Trial review: nanobody designs against a predicted N-acetyltransferase

The target is N-acetyltransferase (Predicted), and the sequence shown may be one domain of it. Such enzymes move an acetyl group from acetyl-CoA onto an acceptor molecule. The binder is a nanobody, numbered sequentially along the chain shown rather than by an antibody scheme. Every structure and every outcome here is computed; nothing has been measured in an assay.

Target sequence: MTNTFNIVEVRNSTDLEDTLKLFLKYVEYAGSLGINLAFQDISKELESMPGKYSPPTGELLLARDSTTGKPLACVGLRPLEGSYCEMKRLYVCEEARGLGLGTAMVKKIMEAGKSLGYKQIRLDTVPIMNDAVELYKKCGFETISAYYDTPLENTIFLGCQL
Starting nanobody: DVQLVESGGGSVQAGGSLRLSCAASGKIRITEVIGWFRQAPGKEREGVAAGLPRFDIIYYADSVKGRFTVSLDNAENTVYLQMNSLKPEDTALYYCAARDISYGYLRGEEGFAYWGQGTQVTVSS

Here is the predicted structure of the unmutated complex.
């Protein structure tokens, strides 16, 4: 069995820098679709990384190609109010799509949320940005009411019990 | 509020090279997009290159791709535009500009708020 990728918890400066590069590609992708992320204070988030994704309340995951070590995907988990957490910034490089990596990242961050003691993990998504809604539903997410105000039209909010 | 000062312009023969400098007044942030623009007499200002020099993520206009290269000297807070194989069509006033990444598509030319005064490049045939 050949592992195509390895998923690691971001704990050193090299992994953090590579994760930041992937977050920047996420921002570029959103921009290519006409989506402005300024309302989320994305620049402050990026400059403070790992920020709210830090242990013990958050988590930041990075996937690397098993052979080359090349960064392929990232995802973060950060606290919400109460016993809830939020999955943010799921990005899979174009050259790594079709490898099941998106599903693996979602399942791994859900495991992290459970291990950290959260009762529910939430996310929001805009379908034009990605068509991951089916992926999220297969991982146990279901549509929920909005948990914050967003100017982005057609935003779907999803949640999953952990 | 970053201040930008271009330098390194001048006159060269076609096929020659020049390196432009864009000195920033402070550290270039990881979220700071630096763009190079040019304006020839009687023409609209156009983008030449833009990106995140801190991460070496740079996009080039088709007219300069393969001939121009952007780089960063982080210690000197200076972004360079290396221009090789220059053509008379490259003659223009060259500007560097900055914006935050959150204000637009990385390959787009809109949203640049901080501009240098420009440096002239003249390429003789």
């Amino acid at each position: 069995m050949t592992n195509t990728f390895n998923i690691v918890e971001v704990r050193n400066s090299t992994d953090l820098e590579d994760t930041l590069k992937l977050f920047l590609k996420y921002v570029e992708y959103a921009g290519s679709l006409g989506i402005n992320l300024a309302f989320q204070d994305i620049s402050k988030e990026l400059e403070s990384m790992p920020g709210k994704y830090s242990p013990p309340t958050g988590e930041l995951l990075l996937a690397r190609d098993s052979t080359t070590g090349k960064p392929l995907a990232c995802v973060g988990l950060r606290p919400l109010e109460g016993s809830y957490c939020e999955m943010k910034r799921l990005y899979v490089c174009e050259e790594a799509r079709g490898l099941g990596l998106g599903t693996a990242m979602v399942k791994k961050i859900m495991e992290a949320g459970k291990s950290l003691g959260y009762k529910q993990i939430r996310l929001d998504t805009v379908p034009i940005m990605n068509d991951a809604v089916e992926l999220y539903k297969k991982c146990g997410f279901e549509t929920i009411s909005a948990y914050y105000d967003t100017p982005l039209e057609n935003t779907i909010f999803l949640g999953c019990q952990l | 509020d970053v201040q930008l000062v271009e330098s390194g312009g001048g006159s060269v023969q076609a096929g020659g090279s020049l390196r432009l400098s864009c000195a920033a007044s402070g550290k270039i942030r990881i979220t700071e997009v630096i763009g190079w623009f040019r304006q020839a007499p009687g023409k609209e200002r156009e983008g030449v290159a833009a990106g995140l020099p801190r991460f070496d993520i740079i996009y080039y206009a088709d007219s300069v791709k393969g001939r121009f290269t952007v780089s960063l000297d982080n210690a000197e807070n200076t972004v360079y535009l290396q221009m090789n194989s220059l053509k008379p069509e490259d003659t223009a006033l060259y500007y560097c500009a900055a914006r935050d990444i959150s204000y637009g598509y990385l390959r787009g030319e809109e949203g640049f708020a901080y501009w240098g005064q420009g440096t002239q490049v003249t390429v003789s045939s």

The site is mostly helical, with target residues between Glu17 and Glu47, plus a short loop stretch at Ile35, Asn36 and Leu37. It mixes nonpolar side chains (Leu20, Leu24, Val27, Ile42, Leu46) with charged ones (Glu17, Lys21, Lys25, Glu28, Glu47). In the starting model, the nanobody's first binding loop (CDR1) lies near target Ser43, Leu46 and Glu47, and its second (CDR2) lies along Leu20, Lys21, Leu24 and Glu28. Its third (CDR3) touches Val27, Gly31, Ala38 and Ser43, among others. Each trial below is compared with the working design, which at first is the starting nanobody.

1. The edits are Thr31Ser in CDR1 and Phe55Leu in CDR2. Thr31 contacts target Ser43 and Leu46 and hydrogen-bonds to Glu47; Phe55 lies against Leu20, Lys21 and Leu24. Taken together, the two edits give a variant that may well bind the target as tightly as the working design, by prediction, so the working design stays. Ser31 keeps its hydrogen bond to Glu47 but loses Leu46, while Leu55 keeps only Leu24. The smaller side chains probably give up some contact, yet the model shows no net cost.

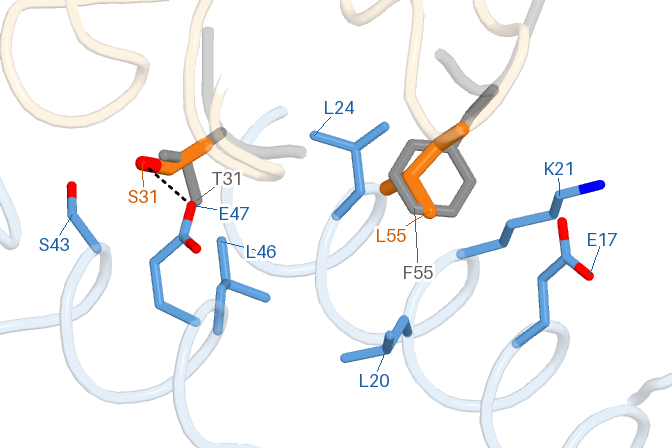
Thr31Ser and Phe55Leu near target residues Ser43, Glu47, Lys21 and Leu24, with the old side chains gray, the new ones orange and the target's residues blue. The close-ups each come from a single predicted structure, whose polar contacts are dashed; the discussion ignores those that don't recur across predictions.

2. The edits are Phe55Tyr in CDR2 and Arg107Lys in CDR3. Phe55 makes the contacts just described; Arg107 has no steady target contact. The way I see it, the pair is a non-event for predicted binding, and the working design is unchanged. Tyr55 still reaches Lys21 and Leu24 and adds Glu17, while Lys107 remains without a steady partner. Tyr keeps the aromatic ring, which likely explains why so much of the contact survives.

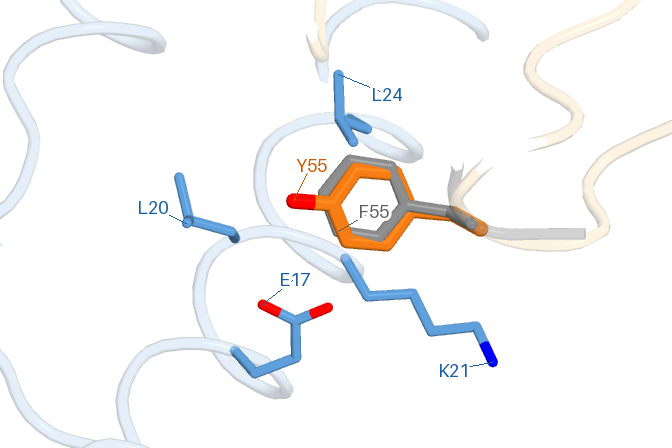
Phe55Tyr beside target residues Glu17, Lys21 and Leu24.

3. The edit is Ile101Tyr in CDR3, where Ile101 sits against target Val27. Ile101Tyr: a worse binder, as predicted, and it is not carried forward. The model does not place Tyr101 reliably, so its contacts cannot be read. Tyr is bulkier and more polar than Ile, which may suit this largely nonpolar part of the target poorly.

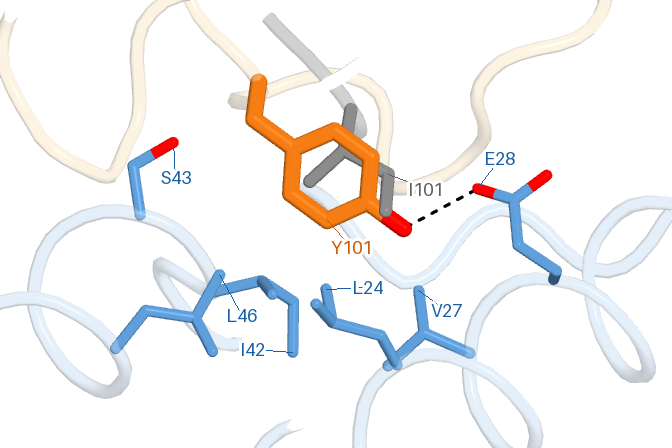
Ile101Tyr in the region of target residues Val27, Ile42, Ser43 and Leu46.

4. The edit is Leu52Trp in CDR2, where Leu52 rests on target Leu24. The model shows the target bound by the Leu52Trp variant, which is expected to associate more readily than the working design, and it becomes the new working design. Trp52 keeps Leu24 and also reaches Glu28. Nearby, Ile57 gains Lys21 and Ile101 gains Leu24 and Leu46, though Ile30 loses Leu20. The larger aromatic side chain probably helps by covering more of the helix surface.

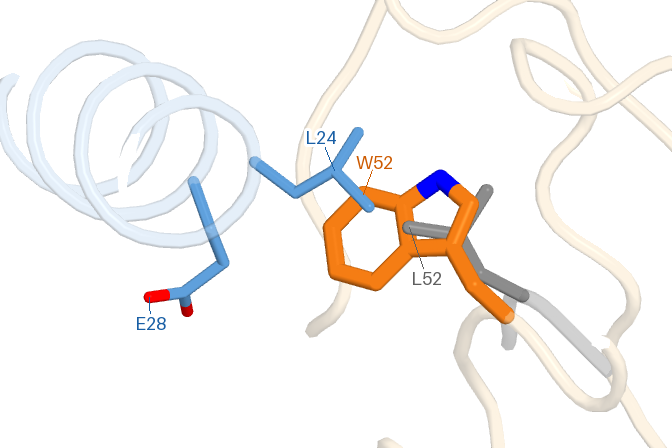
Leu52Trp against target residues Leu24 and Glu28.

5. The edit is Phe55Leu, now alone and in the presence of Trp52. Phe55 contacts target Glu17, Lys21 and Leu24. Affinity annotation (Phe55Leu): a large predicted decline from the working design, which therefore stays. Leu55 has no reliable placement in the model, so the contacts don't explain the size of the drop, nor why the same substitution costs nothing when paired with Thr31Ser in the starting nanobody.

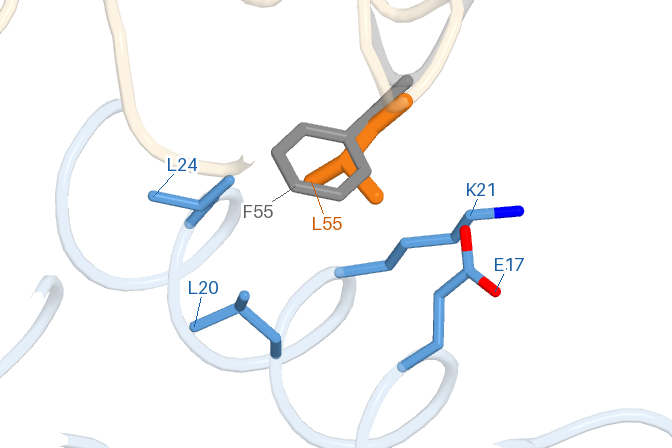
Phe55Leu near target residues Glu17, Leu20, Lys21 and Leu24.

6. The edits are Thr31Ser in CDR1 and Tyr105Asn in CDR3. Thr31 contacts target Ser43, Leu46 and Glu47, with a hydrogen bond to Glu47; Tyr105 lies against Gly31 and Ser32. Introduced into this binder, the pair is a predicted improvement and becomes the new working design. Ser31 holds Ser43 and Glu47, adding a hydrogen bond from its own backbone to Glu47. Asn105 hydrogen-bonds to the backbone of Gly31, and Ile30 gains Leu20, Leu24 and Leu46. A smaller, polar side chain at 105 may suit the exposed Gly31 backbone, but the trial cannot divide the credit between the edits.

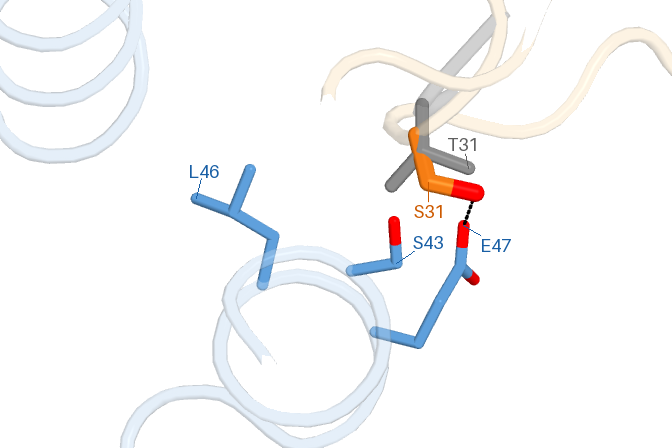
Thr31Ser beside target residues Ser43, Leu46 and Glu47.

7. The edit is Ile57Gln in CDR2, where Ile57 lies against target Lys21 and Lys25. Taken alone, the Ile57Gln variant may well bind the target less tightly than the working design, by prediction, and it is dropped. Gln57 only grazes Lys21, Leu24 and Lys25, and Ile30 loses Leu24. Replacing a nonpolar side chain with a polar one likely weakens the packing here.

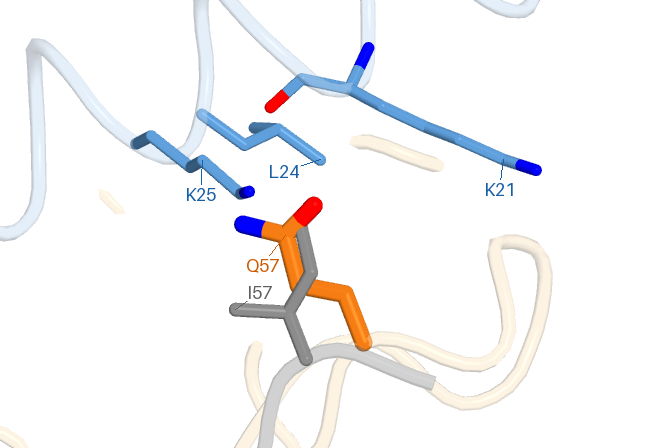
Ile57Gln near target residues Lys21, Leu24 and Lys25.

8. The edits are Ser31Gly in CDR1 and Tyr103Trp in CDR3. Ser31 contacts target Ser43 and Glu47 and hydrogen-bonds to Glu47; Tyr103 just brushes Asn36. The way I see it, the pair is a loss for predicted binding, and the working design stands. Trp103 settles more firmly on Asn36, but Gly31 has only fleeting contact with Leu46 and Glu47. Gly has no side chain to offer Glu47, a plausible part of the cost, though the edits are not separated.

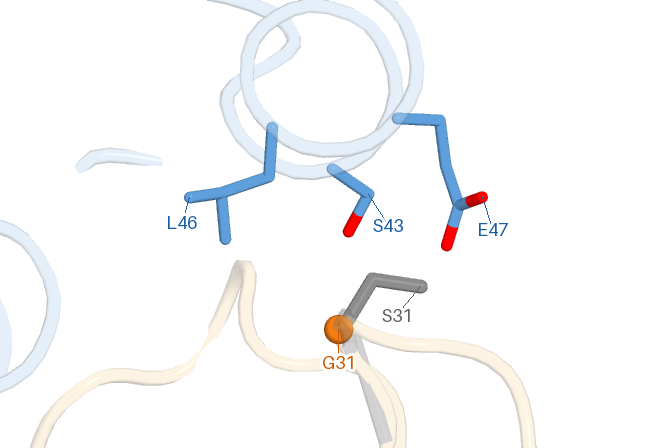
Ser31Gly at target residues Ser43, Leu46 and Glu47.

9. The edits are Ile30Tyr in CDR1 and Tyr103Ile in CDR3. Ile30 spans target Leu20, Leu24, Leu46 and Glu47; Tyr103 again only brushes Asn36. Ile30Tyr with Tyr103Ile: a worse binder, as modelled, so neither edit is kept. Tyr30 retains Leu20 and Glu47 but loses both Leu24 and Leu46, and Ile103 finds no steady partner. The more polar Tyr is perhaps less at home among those leucines, although Tyr103Ile may share the blame.

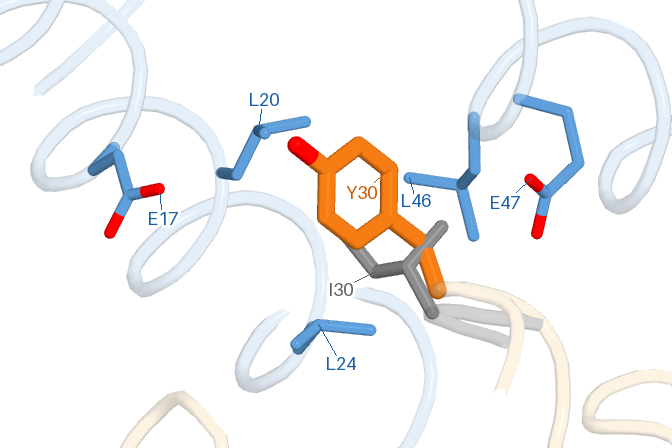
Ile30Tyr among target residues Leu20, Leu24, Leu46 and Glu47.

10. The edits are Arg29Lys in CDR1 and Trp52Ile in CDR2. Arg29 forms a salt bridge with target Glu47; Trp52 covers Leu24 and Glu28. The model shows the target bound by the double variant, which is expected to associate less readily than the working design, and the working design remains. Lys29 still touches Glu47 but without the salt bridge, and Ile52 keeps Leu24 but not Glu28. Ile's smaller size probably accounts for the lost reach; how much each edit matters is unresolved.

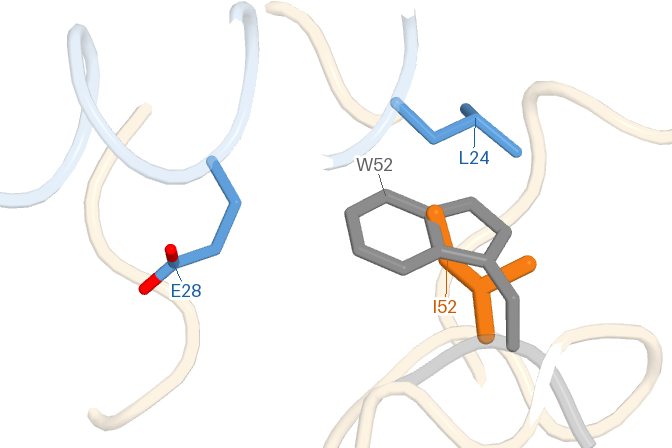
Trp52Ile beside target residues Leu24 and Glu28.

11. The edit is Ile101Val in CDR3, where Ile101 now contacts target Val27, Ser43 and Leu46. Affinity annotation (Ile101Val): a predicted improvement over the working design, and it is carried forward. Val101 keeps Ser43 and Leu46 and exchanges Val27 for Ile42, while the backbone of Phe55 gains a hydrogen bond to Lys21. A slightly smaller nonpolar side chain may simply fit better here.

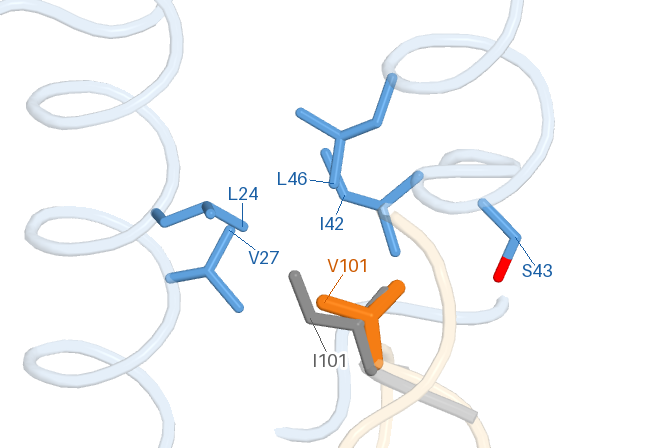
Ile101Val near target residues Val27, Ile42, Ser43 and Leu46.

12. The edit is Phe55Thr in CDR2. Phe55 contacts target Glu17, Leu20, Lys21 and Leu24, with its backbone hydrogen-bonded to Lys21. Introduced into this binder, Phe55Thr is a large predicted setback, and the working design stays. Thr55 keeps only Lys21, and the salt bridges from Arg29 to Glu47 and from Arg54 to Glu17 also vanish. A small, more polar side chain likely cannot replace the broad nonpolar contact of Phe.

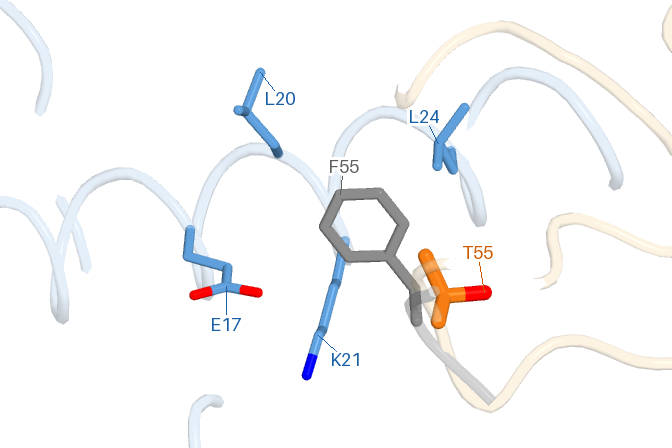
Phe55Thr at target residues Glu17, Leu20, Lys21 and Leu24.

13. The edits are Phe55Ser in CDR2 and Asp100Trp in CDR3. Phe55 has the contacts just listed; Asp100 hydrogen-bonds to target Ser43. Taken together, they give a variant that may well bind the target far less tightly than the working design, by prediction, and it is set aside. Ser55 hardly meets Lys21 and Leu24, while Trp100 touches Ser43 without the hydrogen bond. Both salt bridges, Arg29 to Glu47 and Arg54 to Glu17, are lost again. The small, polar Ser is a likely contributor, but Asp100Trp may be another.

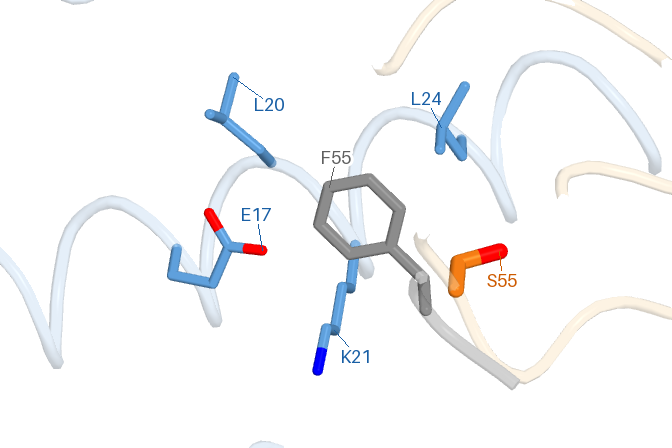
Phe55Ser near target residues Glu17, Leu20, Lys21 and Leu24.

14. The edit is Gly104Glu in CDR3, where Gly104 passes close to target Gly31 with little real contact. The way I see it, Gly104Glu is a large loss for predicted binding, and it is not adopted. Glu104 gains nothing at Gly31, while Arg29 loses its salt bridge with Glu47 and Ile30 loses Leu24. One possible reason is the added negative charge near a site already rich in target glutamates.

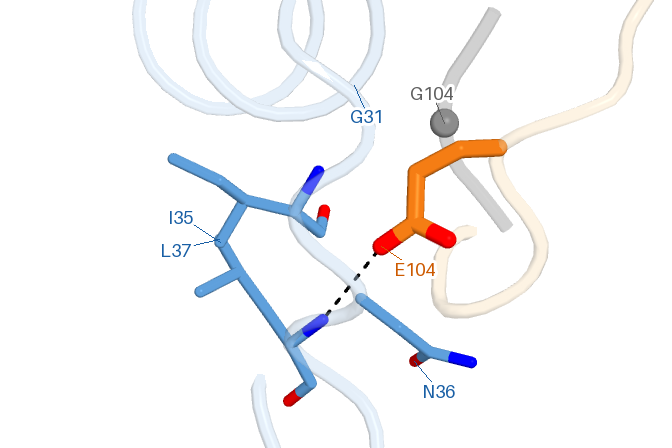
Gly104Glu near target residues Gly31, Ile35, Asn36 and Leu37.

15. The edits are Ser31Leu in CDR1 and Gly104Thr in CDR3. Ser31 contacts target Ser43 and Glu47 and hydrogen-bonds to Glu47; Gly104 merely skims Gly31. Ser31Leu with Gly104Thr: a far worse binder, as predicted, and the working design is unchanged. Thr104 gains Val27, Leu37 and a hydrogen bond to the backbone of Ile35, but Leu31 gives up the hydrogen bond to Glu47, and Ile30 loses Leu20 and Leu24. Nonpolar Leu cannot replace that polar link, which may outweigh the gains, though the edits are not separated.

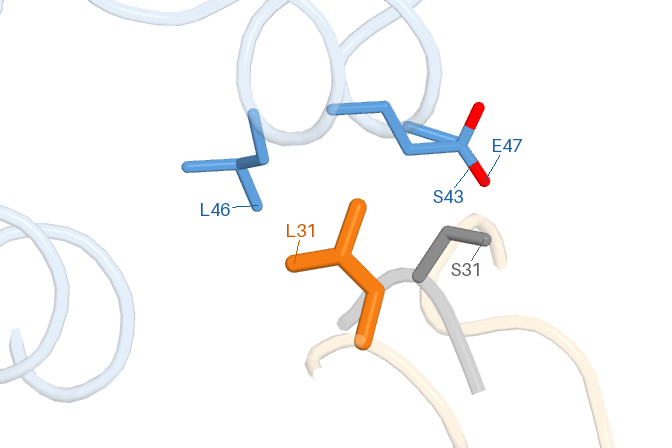
Ser31Leu beside target residues Ser43, Leu46 and Glu47.

The best design overall is the one from trial 11, which carries Leu52Trp, Thr31Ser, Tyr105Asn and Ile101Val. It is predicted to bind much more tightly than the starting nanobody, and its modelled interface is confident.

Final nanobody: DVQLVESGGGSVQAGGSLRLSCAASGKIRISEVIGWFRQAPGKEREGVAAGWPRFDIIYYADSVKGRFTVSLDNAENTVYLQMNSLKPEDTALYYCAARDVSYGNLRGEEGFAYWGQGTQVTVSS

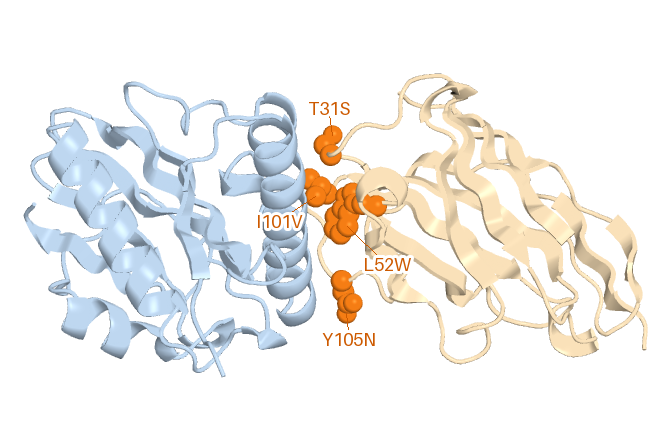
The whole final complex, with the target pale blue, the nanobody pale orange, and the side chains that differ from the start shown as orange spheres.

What this target wants, as far as the predictions go, is a nonpolar core with well-placed polar contacts around it. Binder position 55 is the clearest case: they favor Phe, reaching target Glu17, Leu20, Lys21 and Leu24. Tyr holds level in a paired edit, Thr and Ser coincide with large losses, and Leu depends on its surroundings. At 52 they favor a broad aromatic, Trp, over Leu for covering Leu24 and Glu28; Ile looks poorer, though only alongside Arg29Lys. Position 57 favors nonpolar Ile over Gln, and 101 favors compact, nonpolar Val over Ile, with Tyr worse than Ile.

Around that core, Ser at 31 suits Ser43 and Glu47, while Gly and Leu there both appear in losing pairs. Keeping Ile30, Arg29 for its salt bridge to Glu47, and Asp100 for its hydrogen bond to Ser43 is sensible, but each was changed only alongside another edit. Asn105 comes with a gain shared with Ser31. Gly104 is best left alone: Glu there is strongly disfavored, and Thr falls in a pair that fares just as badly. The main things to avoid are small polar side chains at 55, a polar one at 57, bulk at 101 and added negative charge at 104.